# Reshaping a minibinder against a histidine kinase

The surface this binder covers is mostly helical, with a short loop and a mix of oily and acidic side chains. It belongs to a multi-sensor hybrid histidine kinase from Pseudomonadota, possibly just one domain of that protein. All structures and binding effects here are computational predictions; none comes from a laboratory.

Target: MSDADLNLLPLIDDEVIVELRDVMEDGFAELINIFLQDLPVQIEQLQGAIAQGNADDLYRVAHKLKSGCGSIGAPRLTELVRRLEQAGRQKTLEGAVELLRQAETVAGETVAGLQAQLN

Starting binder: SEEDERKFRKKKIEKLLEKIKKRMEKFIEESGGGGDPAEELEALLKFFFSEFDDDLEELLWDFISVLLAIYRRIRKKKKQ

Backbone model:
Amino acid sequence: MSDADLNLLPLIDDEVIVELRDVMEDGFAELINIFLQDLPVQIEQLQGAIAQGNADDLYRVAHKLKSGCGSIGAPRLTELVRRLEQAGRQKTLEGAVELLRQAETVAGETVAGLQAQLN
Amino acid sequence: SEEDERKFRKKKIEKLLEKIKKRMEKFIEESGGGGDPAEELEALLKFFFSEFDDDLEELLWDFISVLLAIYRRIRKKKKQ
């Protein structure tokens, strides 16, 4: 999927959100809040890994973040984090700075979307 | 303090993991599995807790993924 196709992925997958509300019941808000609290820390860890040239840390942090993004219903952020994970796996950090910049922008939009779910 | 925040977050995640465990057990029971499948799930969860005690956030998201997979399977069967 090209960079131009990234914008075709929704920020929030409404079907996943409906499913999460159903299965988590009164735990839904706490789950969202845990993701939102962790996200800036994990993005900082990605930045640190890229700055240090540490491909293994990039892979490890991106792999963990990808799981959370996918489970919370954030497909656009998931795809960007998947590309960061791949960069770490392949030990090629060329372009990782730009991927992280895109991920930071999409993360901000995703945060706003998830916060709207908490009302 | 950082330690107090870590303990508080750990307790919140453990509480969510327990809720997820109970929801999985309930879904399995409703699908006609009964007590035996619930005991197997509990054993698996105890095993996962012992293996991944240091990274509760990753365990949380793995459990959510499994719970959603179970939910989707049961919902699909009820539509049939």
């Amino acid at each position: 999927m090209s960079d131009a196709d990234l914008n075709l992925l929704p920020l929030i997958d409404d079907e996943v959100i409906v499913e999460l509300r159903d299965v988590m019941e009164d735990g839904f808000a706490e789950l969202i809040n845990i993701f939102l609290q962790d996200l800036p820390v994990q993005i900082e860890q990605l930045q640190g890994a890229i700055a240090q040239g540490n491909a293994d840390d990039l892979y490890r942090v991106a792999h963990k973040l990808k799981s959370g993004c996918g489970s919370i219903g954030a497909p656009r952020l998931t795809e960007l984090v998947r590309r960061l994970e791949q960069a770490g796996r392949q030990k090629t950090l060329e372009g990782a700075v730009e991927l992280l910049r895109q991920a930071e922008t999409v993360a901000g939009e995703t945060v706003a979307g998830l916060q709207a779910q908490l009302n | 303090s950082e330690e107090d925040e870590r303990k508080f977050r750990k307790k919140k995640i453990e509480k969510l993991l327990e809720k997820i465990k109970k929801r999985m057990e309930k879904f399995i029971e409703e699908s006609g599995g009964g007590g035996d499948p619930a005991e197997e799930l509990e054993a698996l969860l105890k095993f996962f807790f012992s293996e991944f005690d240091d990274d509760l956030e990753e365990l949380l998201w793995d459990f959510i993924s499994v719970l959603l997979a179970i939910y989707r399977r049961i919902r699909k069967k009820k539509k049939q």

The 80-residue binder meets the target with its first and third helices. Every substitution is in the binder, and each variant is built on and compared with the incumbent, the best design so far.

## E57→I/Y71→D

Problem: What does E57→I/Y71→D do to affinity?

Solution: It reduces predicted affinity. On helix 3, Y71 rests against the target's E19, D22 and V23 and hydrogen-bonds to D22. Aspartate loses that bond and puts negative charge beside both acids. That may outweigh removing E57's charge from near the target's D38, though the substitutions are not tested apart.

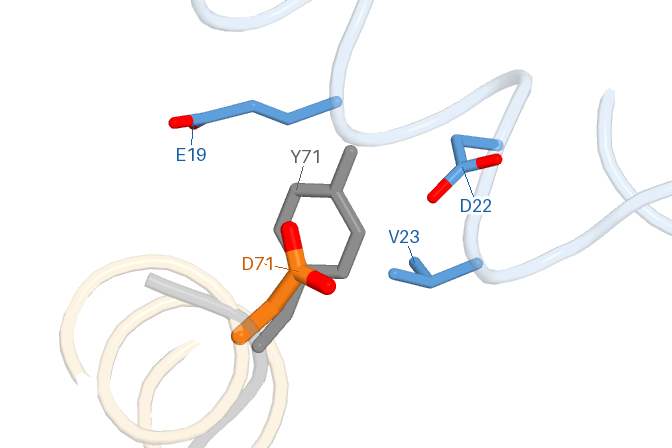
Y71→D near the target's E19, D22 and V23, with the old side chain gray, the new one orange and target residues blue. Only one of the repeated predictions is pictured each time, with dashes for its possible hydrogen bonds; the description keeps to bonds found in a majority of the models.

## D54→E

Problem: Is D54→E likely to make the binder stickier?

Solution: No, it is likely unchanged, so the incumbent stays. Neither acid makes a steady contact with the target from this helix 3 position.

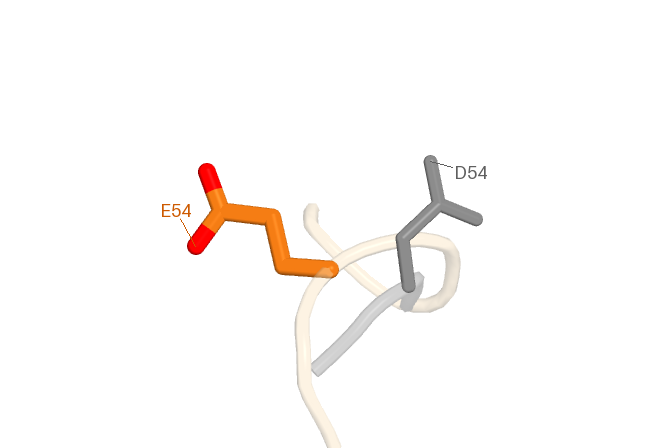
D54→E, with no target residue close enough to draw.

## W61→Q

Problem: Is binding impaired by W61→Q?

Solution: Yes, the model predicts so. Tryptophan spreads from helix 3 across the target's L31, F35, S67, G68 and I72. Glutamine keeps only G68, and is probably too small and polar to cover this largely oily patch.

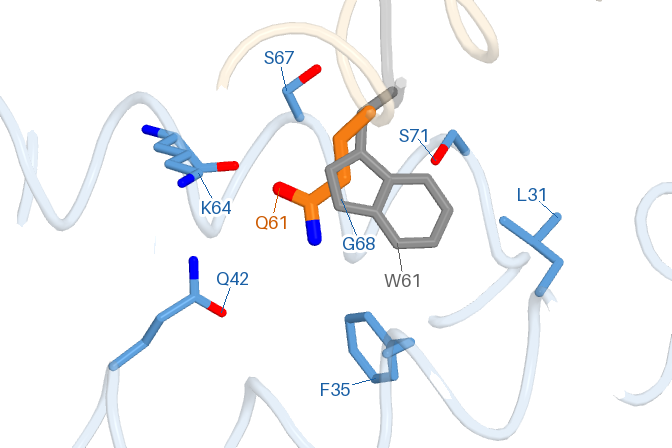
W61→Q with target residues including L31, F35, S67 and G68.

## L60→I

Problem: Does L60→I leave affinity as it is?

Solution: No, predicted affinity increases, making this the incumbent. Leucine on helix 3 sits against the target's L31 and I34, while isoleucine only grazes them. Binder K19 gains a salt bridge to target E30, but other contacts vanish, leaving no clear explanation.

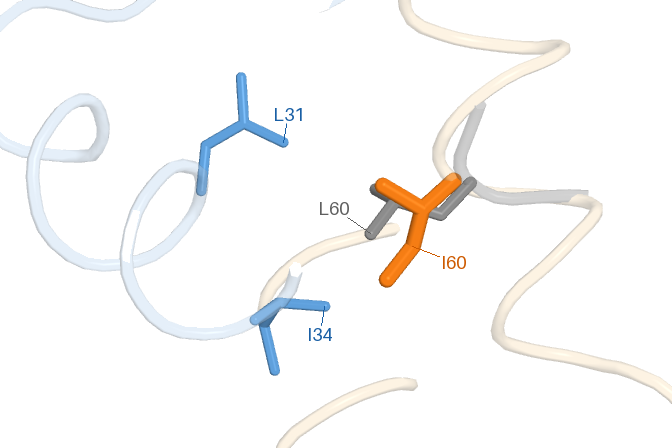
L60→I beside the target's L31 and I34.

## R9→F

Problem: Is R9→F likely to strengthen binding?

Solution: No, it probably weakens it. From helix 1, arginine hydrogen-bonds to the target's Q37 and forms a salt bridge with D38. Phenylalanine can do neither, and leaning on target I34 apparently fails to compensate.

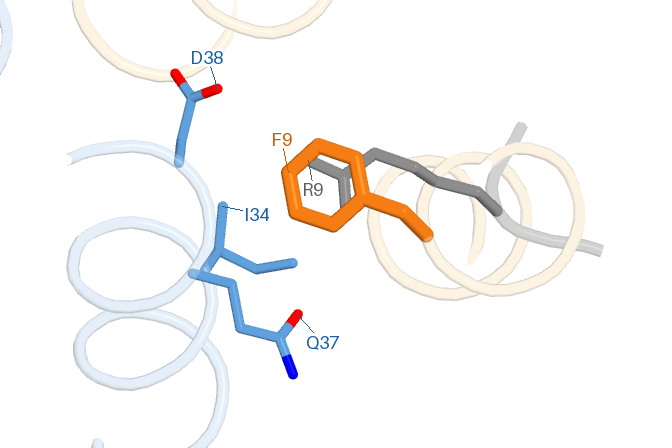
R9→F near the target's I34, Q37 and D38.

## E14→L/F52→V

Problem: How does E14→L/F52→V affect affinity?

Solution: It lowers computed affinity. Neither position 14 on helix 1 nor position 52 in a loop touches the target steadily, before or after. The contacts do not explain the loss.

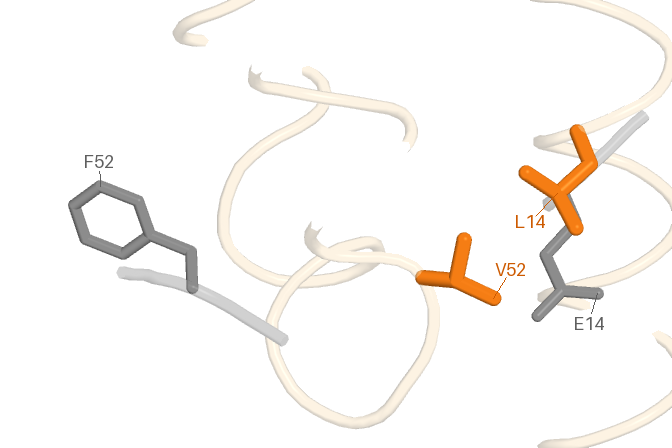
E14→L/F52→V, with no target residue within drawing range.

## P37→I/W61→F/I70→A

Problem: Should P37→I/W61→F/I70→A make the binder stickier?

Solution: Yes, likely stickier, and all three substitutions carry forward. Phenylalanine preserves aromatic contact with the target's L31, F35, G68 and I72, gives up S67, and adds I34 and S71, with a backbone hydrogen bond to the latter. Binder D62 now hydrogen-bonds to target S67. Positions 37 and 70 stay off the interface but could affect the fold, so the credit cannot be assigned.

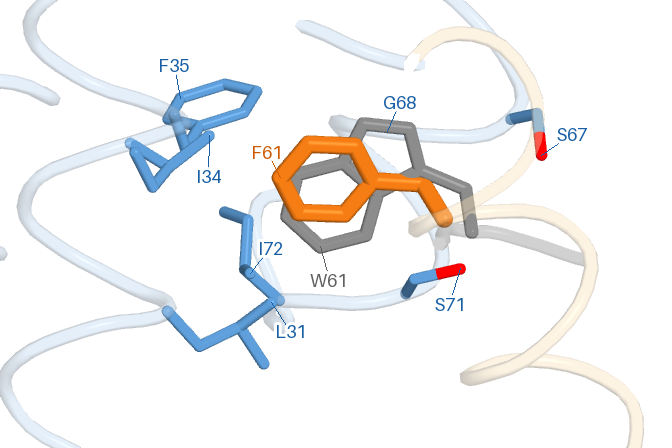
W61→F among the target's L31, I34, F35, S67, G68, S71 and I72.

## R72→L

Problem: Does R72→L impair binding?

Solution: Yes, severely in the prediction. Arginine on helix 3 lies against the target's E19 and pairs with its charge. With leucine, the model cannot place the binder reliably, which suggests the salt bridge is an anchor.

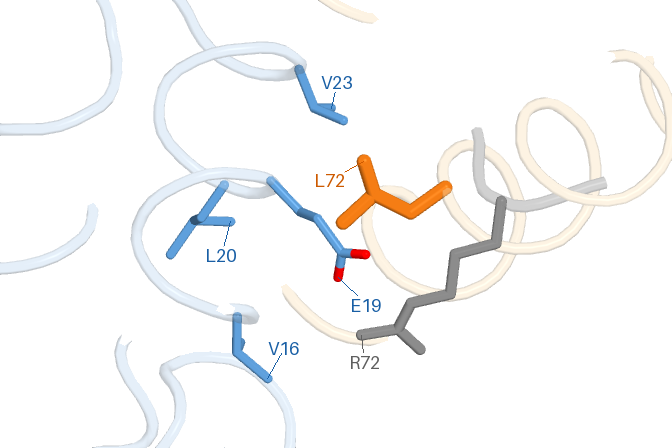
R72→L laid onto the earlier design's pose, near the target's V16, E19, L20 and V23.

## R9→L/L68→K

Problem: Does affinity remain intact with R9→L/L68→K?

Solution: No, predicted affinity drops sharply. Position 9 again loses its polar bonds to the target's Q37 and D38. On helix 3, lysine trades leucine's snug contact with target E19, L20 and S71 for a hydrogen bond to the S71 backbone. Both changes plausibly hurt.

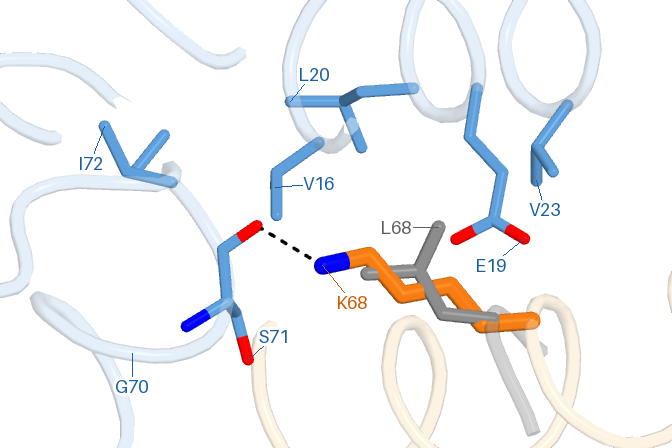
L68→K with target residues including E19, L20 and S71.

## R23→Y

Problem: Is binding likely to be stronger with R23→Y?

Solution: No, it is probably much weaker. Arginine on helix 1 forms a salt bridge with the target's E25 and a hydrogen bond to the V23 backbone. Tyrosine still touches both, and hydrogen-bonds to target E25 and the M24 backbone. With contacts so plentiful, the missing positive charge is the likely problem at this acidic loop.

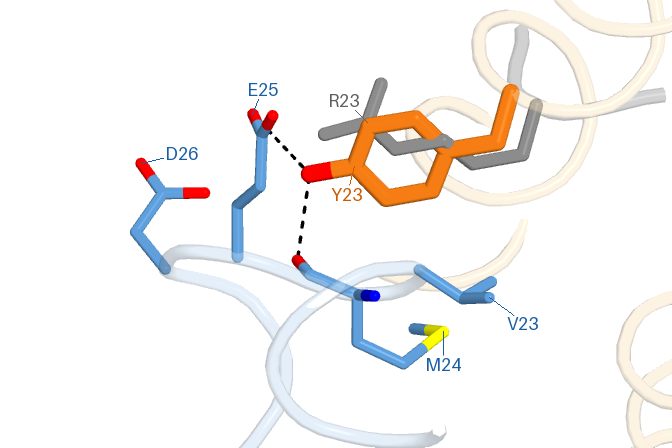
R23→Y beside the target's V23, M24, E25 and D26.

## L67→Q

Problem: What happens to affinity with L67→Q?

Solution: Modelled affinity falls steeply. Leucine on helix 3 covers the target's V23, whereas glutamine finds no steady partner. Several helix 1 contacts also disappear, suggesting this small hydrophobic contact helps seat the whole binder.

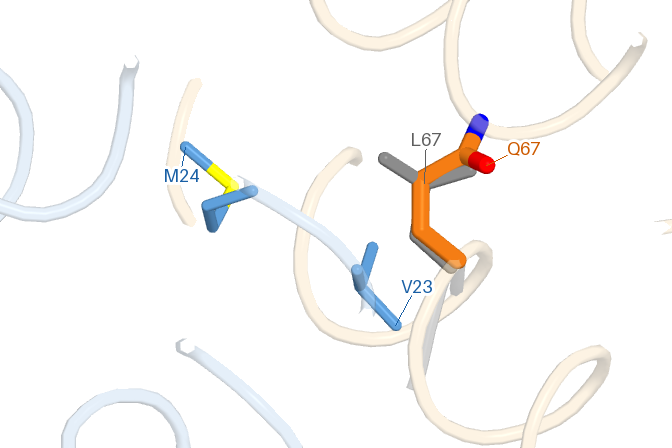
L67→Q near the target's V23 and M24.

## I60→L/F61→M/D62→S

Problem: Is I60→L/F61→M/D62→S likely to give a stickier binder?

Solution: No, likely less sticky. Leucine regains contact with the target's L31 and I34, but methionine covers less than phenylalanine, losing target I34 and I72. Serine drops the hydrogen bond to target S67. Reversing the earlier L60→I gain may also contribute.

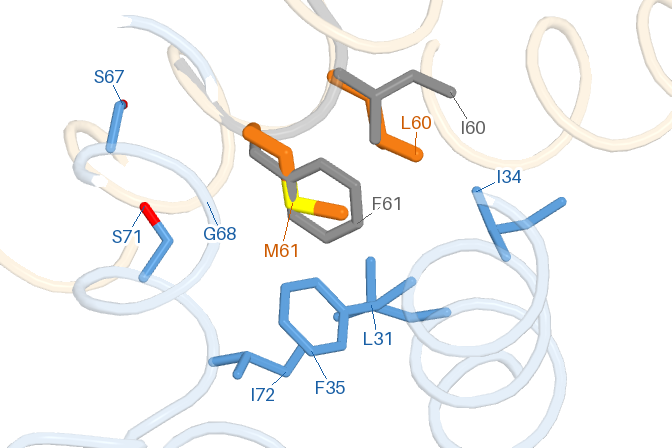
I60→L/F61→M with target residues including L31, I34, F35 and I72.

## K12→R/E39→A

Problem: Is binding harmed by K12→R/E39→A?

Solution: Not at all; it is predicted to improve, and this becomes the incumbent. Lysine on helix 1 has no steady partner, while the longer arginine reaches the target's E30 and forms a salt bridge. Binder K19 also picks up target M24 and E25. Position 39 stays off the interface, so arginine is the likelier cause, though it is not tested alone.

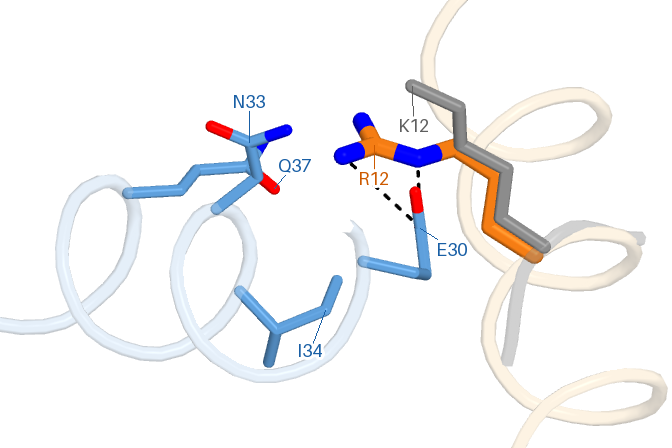
K12→R near the target's E30, N33, I34 and Q37.

## E57→V

Problem: Does E57→V preserve affinity?

Solution: No, computed affinity drops heavily. Glutamate has no steady contact in the incumbent, while valine touches the target's I34 and D38. Binder I13 loses its own contact with target I34. Valine may crowd that spot or suit the helix poorly, but the contacts leave the cause uncertain.

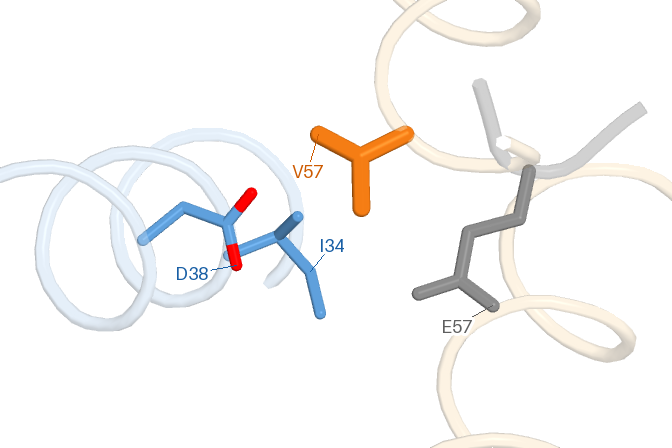
E57→V beside the target's I34 and D38.

## E14→L/S65→A

Problem: Can E14→L/S65→A be expected to strengthen binding?

Solution: No, it probably weakens it greatly. Position 14 remains off the interface, and position 65 on helix 3 only brushes the target's S71 either way. Helix 1 contacts shift, with binder R9 losing its bond to target Q37, so the effect may be indirect.

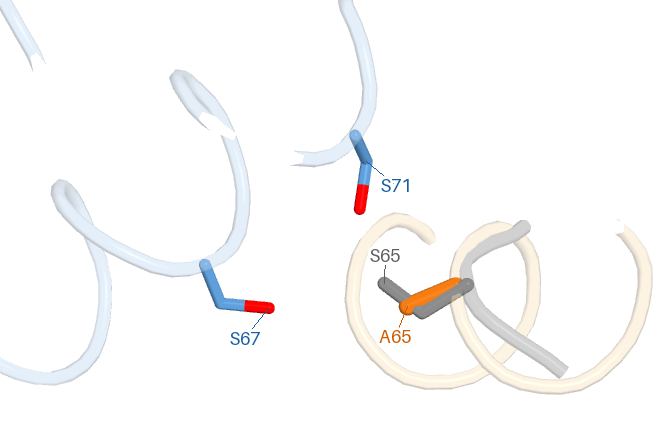
S65→A near the target's S67 and S71.

## G34→Y/S65→A

Problem: What does G34→Y/S65→A do to affinity?

Solution: It leaves predicted affinity about the same, and the incumbent stays. Binder position 34 sits in a loop without target contacts, and alanine again just skims the target's S71. S65→A therefore looks tolerable, casting suspicion on E14→L, which appears in two weaker-ranked variants but never alone.

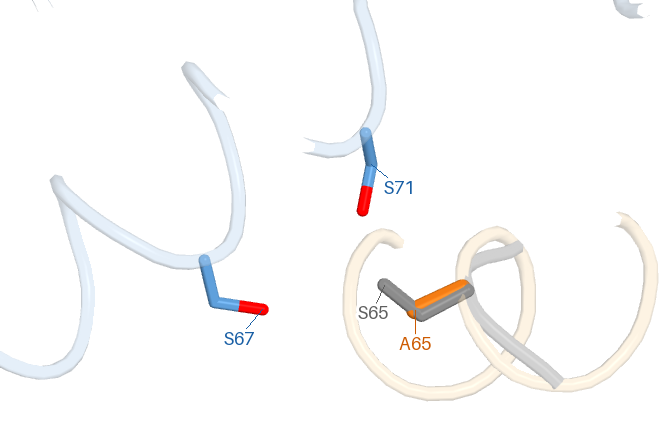
S65→A with the target's S67 and S71.

## R9→F/I13→T/E40→S

Problem: Will R9→F/I13→T/E40→S make the binder stickier?

Solution: No, likely far less sticky. Phenylalanine forfeits the bonds to the target's Q37 and D38, and threonine loses isoleucine's hold on target I34. Position 40 makes no steady contact either way. R9→F already fares poorly alone, and its companions may deepen the loss.

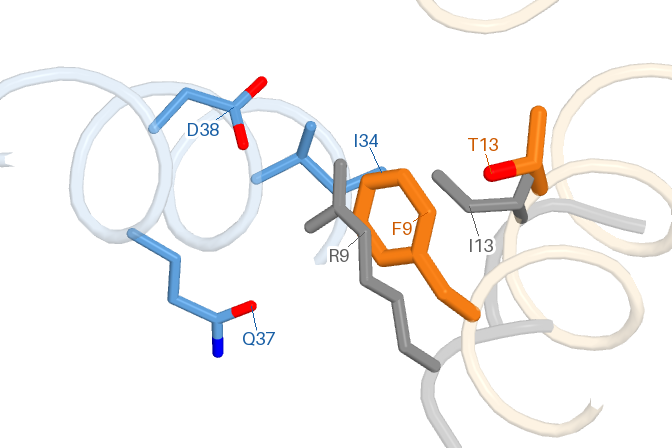
R9→F/I13→T near the target's I34, Q37 and D38.

## What this target wants

The best design carries K12→R/P37→I/E39→A/L60→I/W61→F/I70→A. It is predicted to bind far better than the starting design, with a confidently modelled interface.

Final binder: SEEDERKFRKKRIEKLLEKIKKRMEKFIEESGGGGDIAAELEALLKFFFSEFDDDLEELIFDFISVLLAAYRRIRKKKKQ

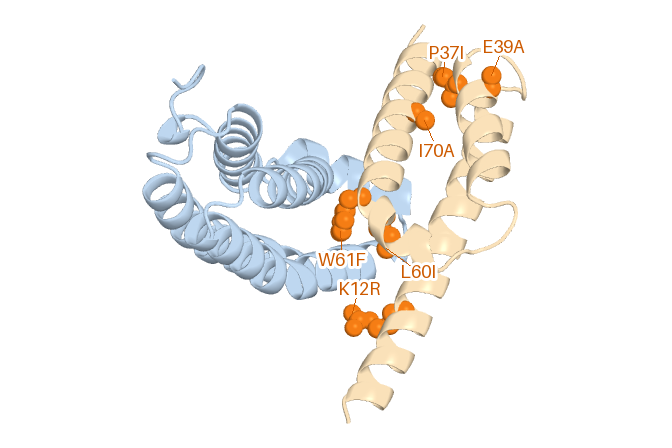
The final complex, with the target pale blue, the binder pale orange and side chains that differ from the start as orange spheres.

The predictions favor a hydrophobic center. Binder position 61 suits an aromatic ring over the target's L31, F35 and G68. Leucines at 67 and 68 cover target V23 and L20, while the untested binder I20 and I64 meet target M24. At position 60, isoleucine is preferred to leucine despite touching less.

Around that center, the predictions favor positive charge facing the target's acids: binder R9 with D38, R23 with E25, R72 with E19 and, less certainly, R12 with E30. Binder Y71 supplies a ring and a hydrogen bond beside target D22.

They argue against removing those arginines, placing an acid at 71, or putting polar side chains at 61, 67 or 68. Branched hydrophobic residues at 57 and leucine at 14 also warrant caution, even though neither position touches the target steadily in the final model.